Minibinder variants against a PDZ domain of human tight junction protein 1

Target, a PDZ domain of human tight junction protein 1: SMKLVKFRKGDSVGLRLAGGNDVGIFVAGVLEDSPAAKEGLEEGDQILRVNNVDFTNIIREEAVLFLLDLPKGEEVTILAQK

Starting binder, 73 residues: DKVTVTGVDVTANGKTKSRTVDEEFESLPAALSKFLVFYDDEPAGVDTYTITVKYKDSNGNDRSFEIVVVPEI

Predicted starting complex, target first:
């Protein structure tokens, strides 16, 4: 099943990511009481897309930098698969 | 492409904790999603750790895959 999660970025996105060669980017942790947690993003979800960026064909380092570089206050839309 | 997970190792600070598993999944991503949740016992005080999933592929061959968990962002 899929989730579409929307929230505004604070000082951080409040996520731990996990990734490896050719298996995708997964949520390994969500900061308690963060906007991402309140909107239903959960540990174990695979991130398929963030805004207009395909996370199914991105390496872990690039995924981390993309999320870090988002401006504070920017709306973050995440398509995830549980 | 079904896989049968036979073991999961969590490695941090040069130390590995291993668990034996015998569970079939519809795909490797499905297995990885389960084991991120199932092994919720993260190493204390560690910013980065590696999960190694040992599995048999759909042809019965032994394989493994590593996934790295990174610090919160």

The site is a groove and the sheet surface beside it. The binder's fourth strand and C-terminal tail follow the groove, making backbone hydrogen bonds with target Gly19, Leu17, Leu15 and Val13. A target helix bearing Arg60, Val64, Leu67 and Leu68 forms the opposite wall. Alongside, the binder's first helix covers target Ala18, Val23 and Phe26 and reaches Glu43 and Gly44.

All structures and outcomes here come from computation, and none has been measured. Each design is compared with the template, the best design up to that point, which is initially the starting binder.

1. L32W and V68N change two binder positions: Leu32, which rests on target Val23 and Phe26, and Val68, which pairs its backbone with target Gly19 and leans on Arg60. The design ranks far worse, and no reliable bound pose emerges. Tryptophan may crowd the sheet, or asparagine may pack poorly, but the two effects cannot be separated.

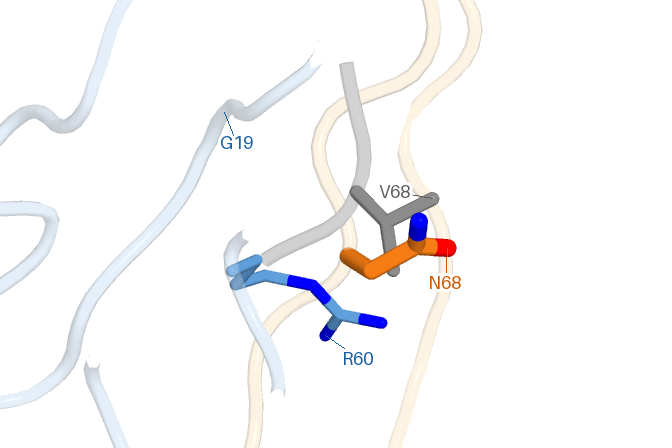
V68N beside target Gly19 and Arg60, with the old side chain gray, the new one orange and target residues blue. In every panel, a dashed line is a polar contact in that particular model; the text follows the consensus of the predictions, so the two can differ.

2. K54Y and E72P replace binder Lys54, which has no lasting target contact, and Glu72, which lies against target Gly14, Leu15 and Leu31. Predicted affinity is about the same, so the template stays. Pro72 sits against target Arg16 instead, as does binder Val69, and the backbone of binder Val46 hydrogen-bonds to that arginine. These gains may offset the lost packing.

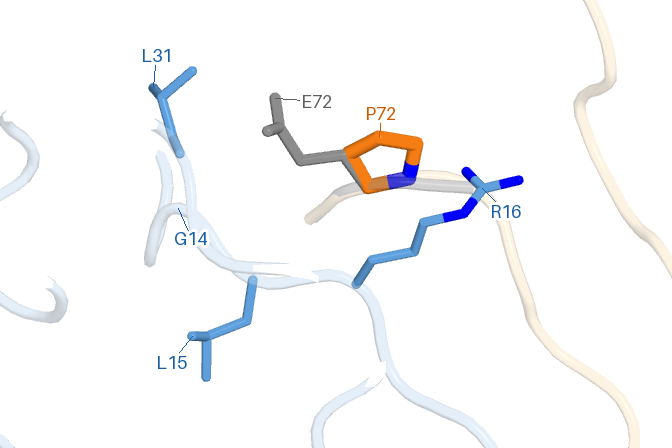
E72P with target Gly14, Leu15, Arg16 and Leu31.

3. V68S puts a small polar side chain where binder Val68 meets target Arg60. The mutation is expected to hurt, and the binder's placement becomes uncertain. Serine can in principle make the same backbone bond to target Gly19, so the likely cost is lost packing against the hydrocarbon stem of the arginine.

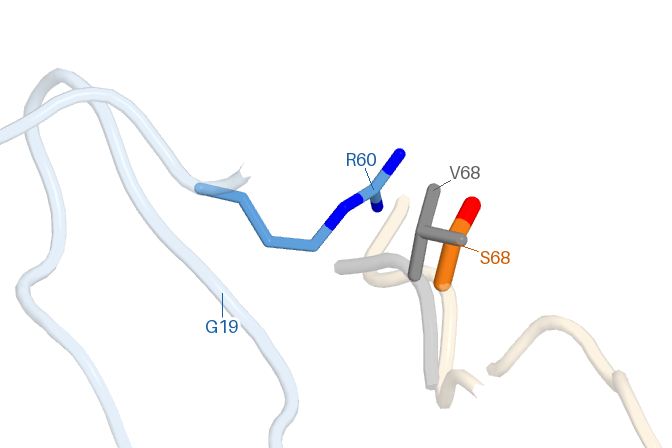
V68S next to target Gly19 and Arg60.

4. V68A trims the same valine, beside target Gly19 and Arg60, to a methyl group. Predicted affinity decreases, and the pose is too uncertain to interpret. Since alanine is nonpolar, this suggests that side-chain size matters here and that polarity alone does not explain the serine result.

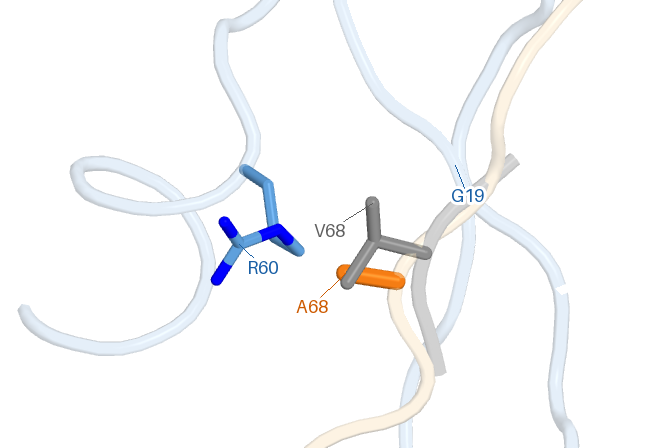
V68A with target Gly19 and Arg60.

5. V70D introduces a charge at binder Val70, which touches target Leu17 and Arg60 and hydrogen-bonds through its backbone to Arg16 and Leu17. The design ranks level with the template and is not kept. Asp70 retains the backbone bonds, exchanges packing on target Leu17 for Val64, and forms a salt bridge with Arg60. The charge pair probably just repays the lost hydrophobic contact and the cost of stripping water from an acid.

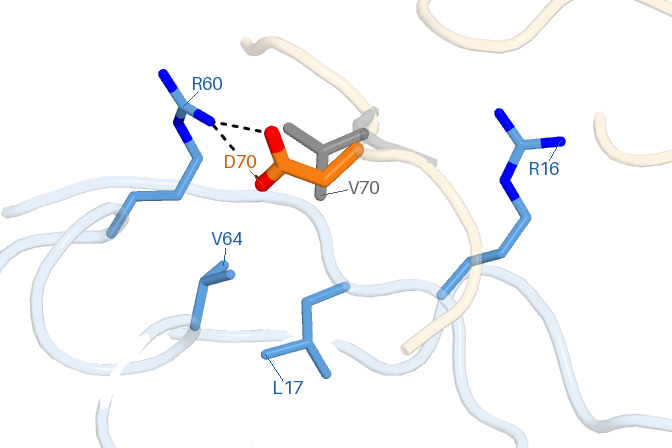
V70D among target Arg16, Leu17, Arg60 and Val64.

6. L36E and F65Y alter binder Leu36, which covers target Ala18 and Phe26, and Phe65, which contacts target Val23. The predicted effect is strongly negative, with no dependable arrangement of the complex. Burying a carboxylate against a nonpolar patch is a plausible cause, although the tyrosine hydroxyl may contribute.

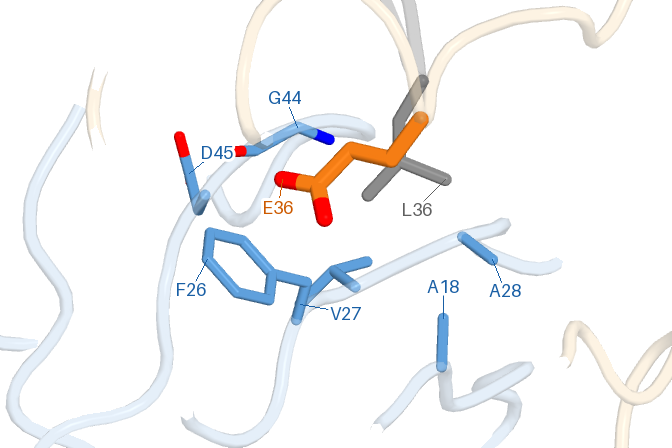
L36E laid onto the template's pose, near target Ala18, Phe26, Ala28 and Gly44.

7. D40E lengthens binder Asp40, which sits near the like charge of target Glu43. The ranking hardly moves, and aspartate stays. Glu40 has no persistent contact with the target. Separating the acids brings no evident benefit, perhaps because solvent already screens their repulsion.

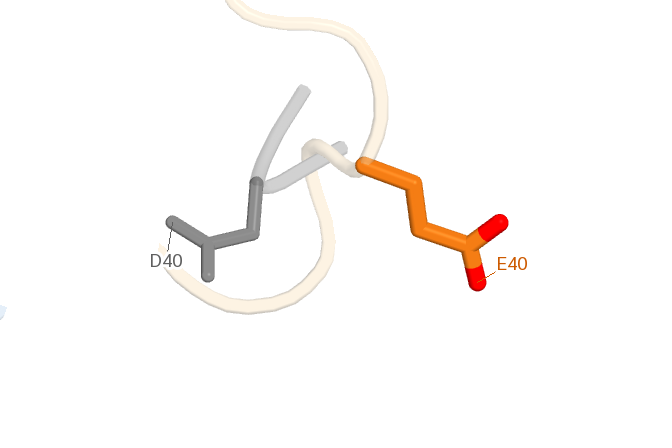
D40E, with the old binder laid onto the new pose and no target residue near enough to draw.

8. I67Y places an aromatic ring at binder Ile67, which lies on target Ala18 and Gly19. This design is expected to be a weaker binder, and it cannot be placed with confidence. So close to the target's backbone, there may be too little room for a long, rigid side chain with a polar tip.

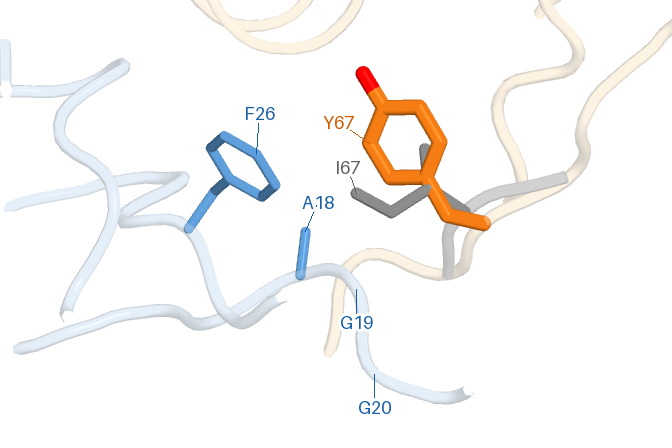
I67Y with target Ala18, Gly19, Gly20 and Phe26.

9. I73S changes the binder's C-terminal residue. Ile73 bonds through its backbone to target Val13 and Leu15, while its side chain nestles among target Leu17, Val64, Leu67 and Leu68. Predicted affinity decreases sharply, and no trustworthy pose remains. PDZ pockets commonly hold a hydrophobic terminal side chain, and serine probably leaves this one largely empty.

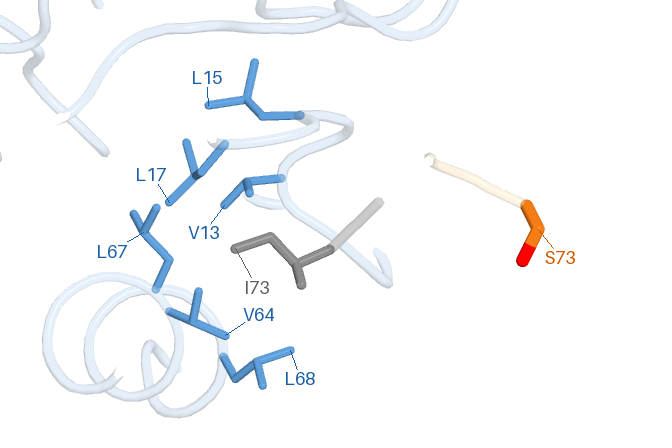
I73S laid onto the template's pose, among target Leu17, Val64, Leu67 and Leu68.

10. F38E swaps binder Phe38, a helix residue with no regular target contact, for an acid. The design ranks better and becomes the template. Glu38 does not engage the target either, so contacts do not explain the gain. One possibility is that a polar, helix-compatible residue suits this part of the binder's own surface.

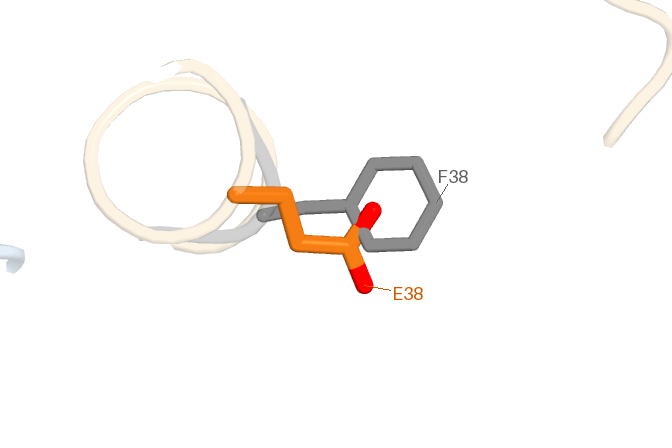
F38E, with no target residue close enough to show.

11. I73Q tries a longer polar side chain in place of binder Ile73, in the pocket lined by target Leu17, Val64, Leu67 and Leu68. It is expected to hurt greatly, and the bound geometry is unresolved. Glutamine has more bulk than serine but carries an amide that needs hydrogen-bond partners. Together, the two results suggest that the pocket requires nonpolar character as well as volume.

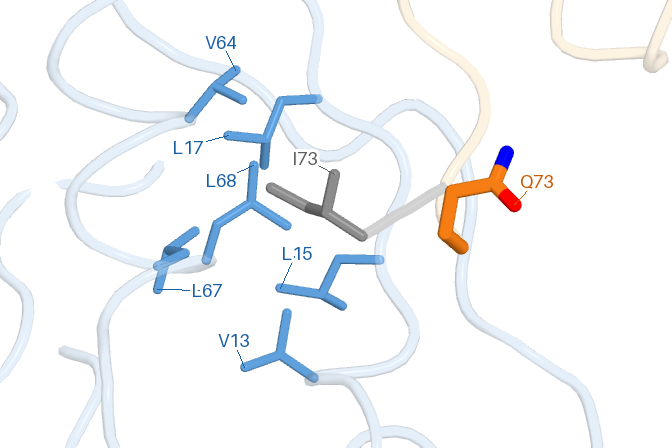
I73Q superposed on the template's pose, with target Leu17, Val64, Leu67 and Leu68.

12. V68I adds a carbon to binder Val68, the neighbor of target Gly19 and Arg60. The predicted effect is neutral, and valine is retained. Ile68 preserves both the backbone bond and the packing, so the extra carbon apparently finds little more to do.

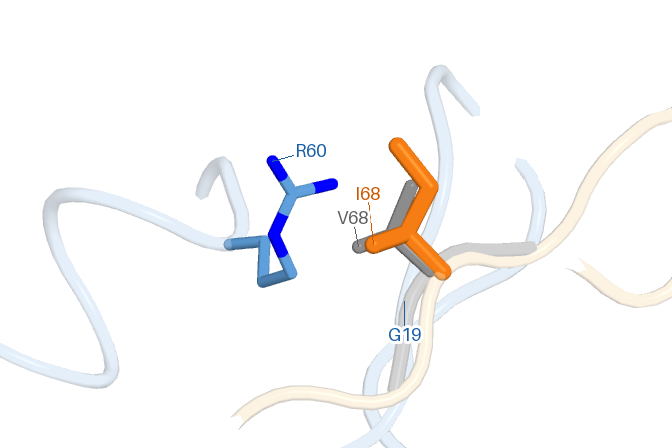
V68I alongside target Gly19 and Arg60.

13. V68Q gives that position a longer, unbranched side chain where valine rests on target Arg60. Predicted affinity is essentially unchanged, and so the template stands. Gln68 keeps the bond to target Gly19, lies along Arg60 and also hydrogen-bonds to it. Valine, isoleucine and glutamine all seem to offer enough hydrocarbon to meet the arginine, whereas alanine and serine likely fall short.

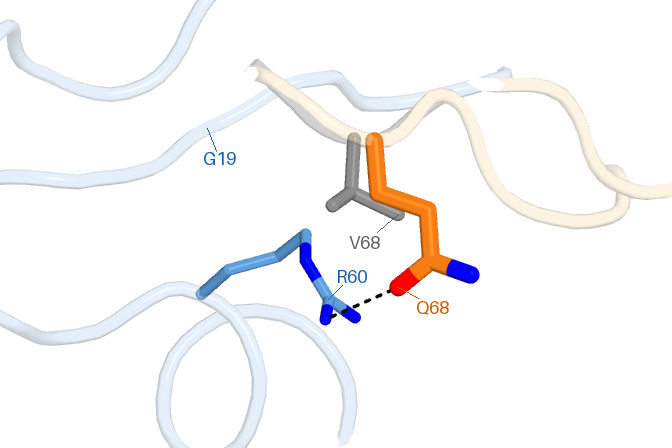
V68Q beside target Gly19 and Arg60.

14. E42Y replaces binder Glu42, late in the helix and without a stable target contact. The design ranks about the same and is set aside. Tyr42 also finds no lasting partner, so its ring presumably adds nothing to the interface.

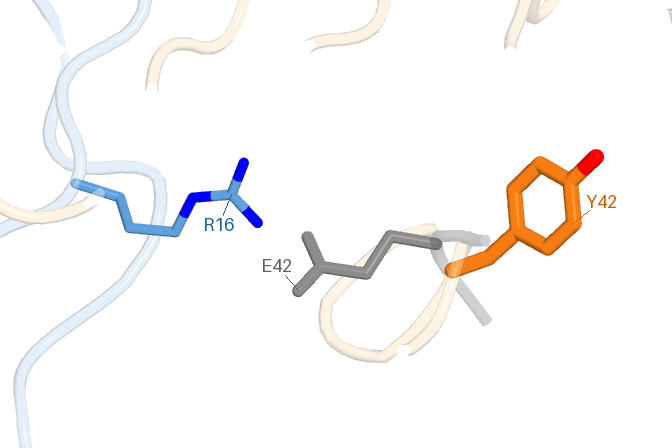
E42Y with target Arg16.

15. L36I and I67L exchange isomers at binder Leu36, on target Ala18 and Phe26, and binder Ile67, on target Ala18 and Gly19. The pair is expected to help, and both mutations join Glu38 in the template. Ile36 extends its packing to target Ala28, binder Leu67 keeps Gly19 but leaves Ala18, and binder Phe65 now reaches target Gly20. With size unchanged, the gain probably comes from shape, though neither mutation can be credited alone.

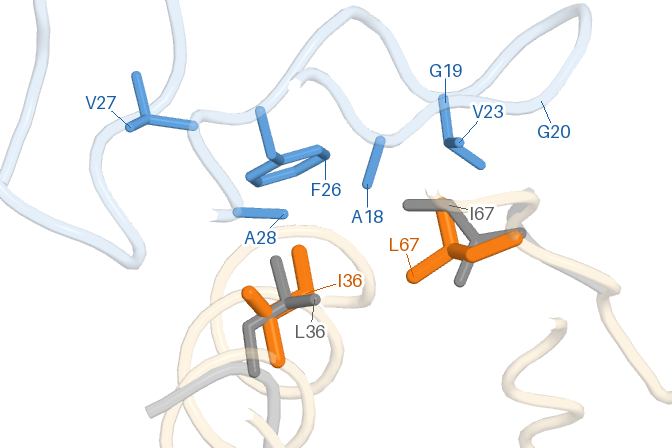
L36I and I67L over target Ala18, Gly19, Gly20, Phe26 and Ala28.

16. K34N removes a positive charge at binder Lys34, a helix position that makes no consistent target contact. It is expected to make little difference, and lysine stays. Asn34 likewise remains out of the interface, which may explain the indifference.

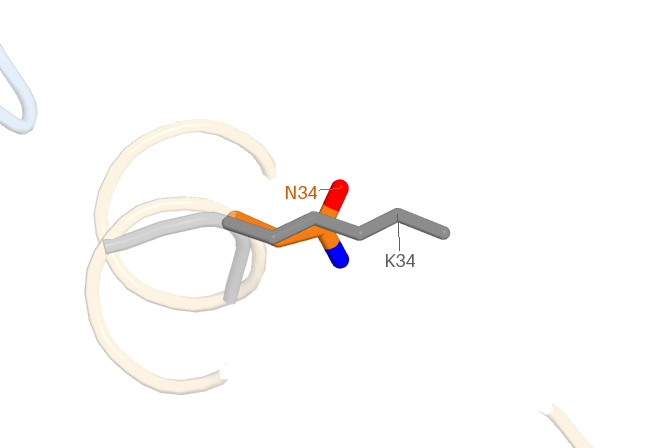
K34N, with no target residue within drawing distance.

17. F65A removes the ring of binder Phe65, which lies against target Gly20 and Val23. Predicted affinity increases greatly, and this design becomes the template. Ala65 only grazes Val23, but binder Leu67 now packs against target Ala18, Val23 and Phe26 as well as Gly19. The ring may have been keeping its neighbor from settling onto the sheet. Whether alanine would help without the preceding isomer exchange is untested.

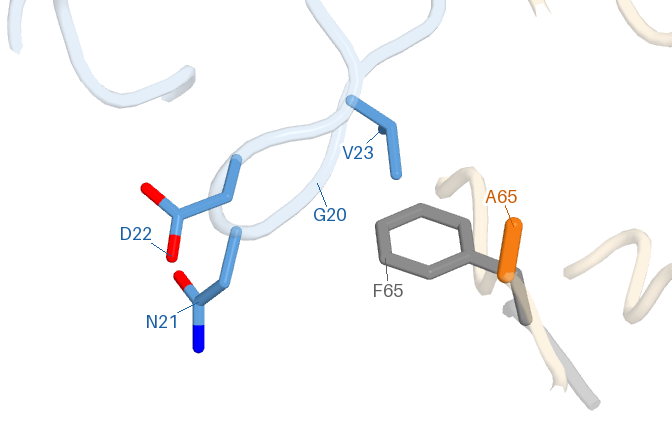
F65A near target Gly20, Asn21, Asp22 and Val23.

18. P43Y replaces binder Pro43, at the end of the helix and with no sustained target contact. The design is expected to be a stronger binder, and the mutation is kept. Tyr43 merely brushes target Arg16, while the backbone of binder Val46 gains a hydrogen bond to it. Removing proline may let the following loop adjust. The same bond appears in design 2 without a net gain, so it may be only part of the explanation.

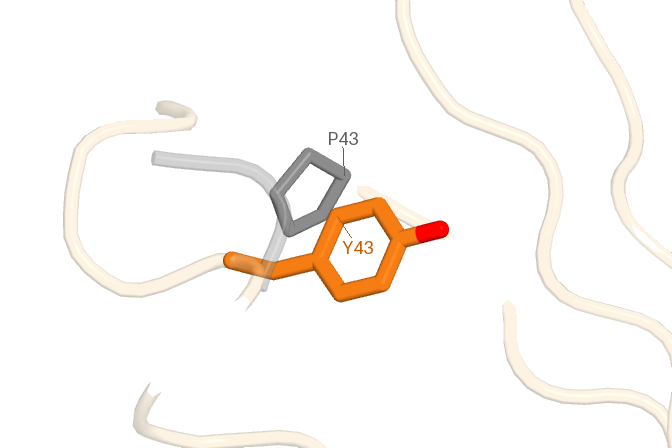
P43Y, with no target residue near enough to be drawn.

The best design overall is design 18, which carries L36I, F38E, P43Y, F65A and I67L. It ranks far better than the starting binder, and its interface is predicted with confidence.

Final sequence: DKVTVTGVDVTANGKTKSRTVDEEFESLPAALSKFIVEYDDEYAGVDTYTITVKYKDSNGNDRSAELVVVPEI

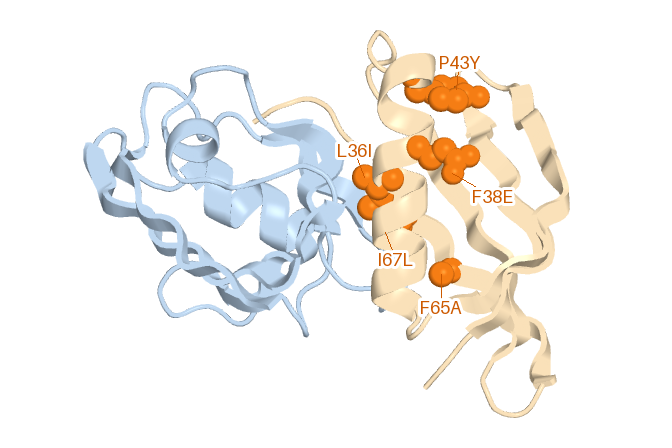
The final complex, with the target pale blue, the binder pale orange and side chains that differ from the start as orange spheres.

The predictions favor a binder that pairs its backbone along the groove and ends in a hydrophobic residue. Binder Ile73 fills the pocket formed by target Leu17, Val64, Leu67 and Leu68, and both polar replacements rank far worse. Binder position 68 needs enough side chain to lie against target Arg60: valine, isoleucine and glutamine serve about equally, while alanine and serine are disfavored. Binder position 70 accepts valine or aspartate, and position 72 tolerates proline, at least alongside K54Y. An added salt bridge or hydrogen bond to Arg60 brings no clear predicted gain.

Beside the groove, the patch around target Ala18, Val23, Phe26 and Ala28 favors closely fitting aliphatic side chains, supplied by binder Leu32, Ile36 and Leu67. A small residue at binder position 65 appears to give that leucine room to settle. Tyrosine at 67 is best avoided, and charge at 36 and tryptophan at 32 are suspect, though each is tested only with a second mutation. Away from the main contacts, the predictions prefer binder Glu38 to phenylalanine and Tyr43 to proline, possibly through effects on the binder's own structure.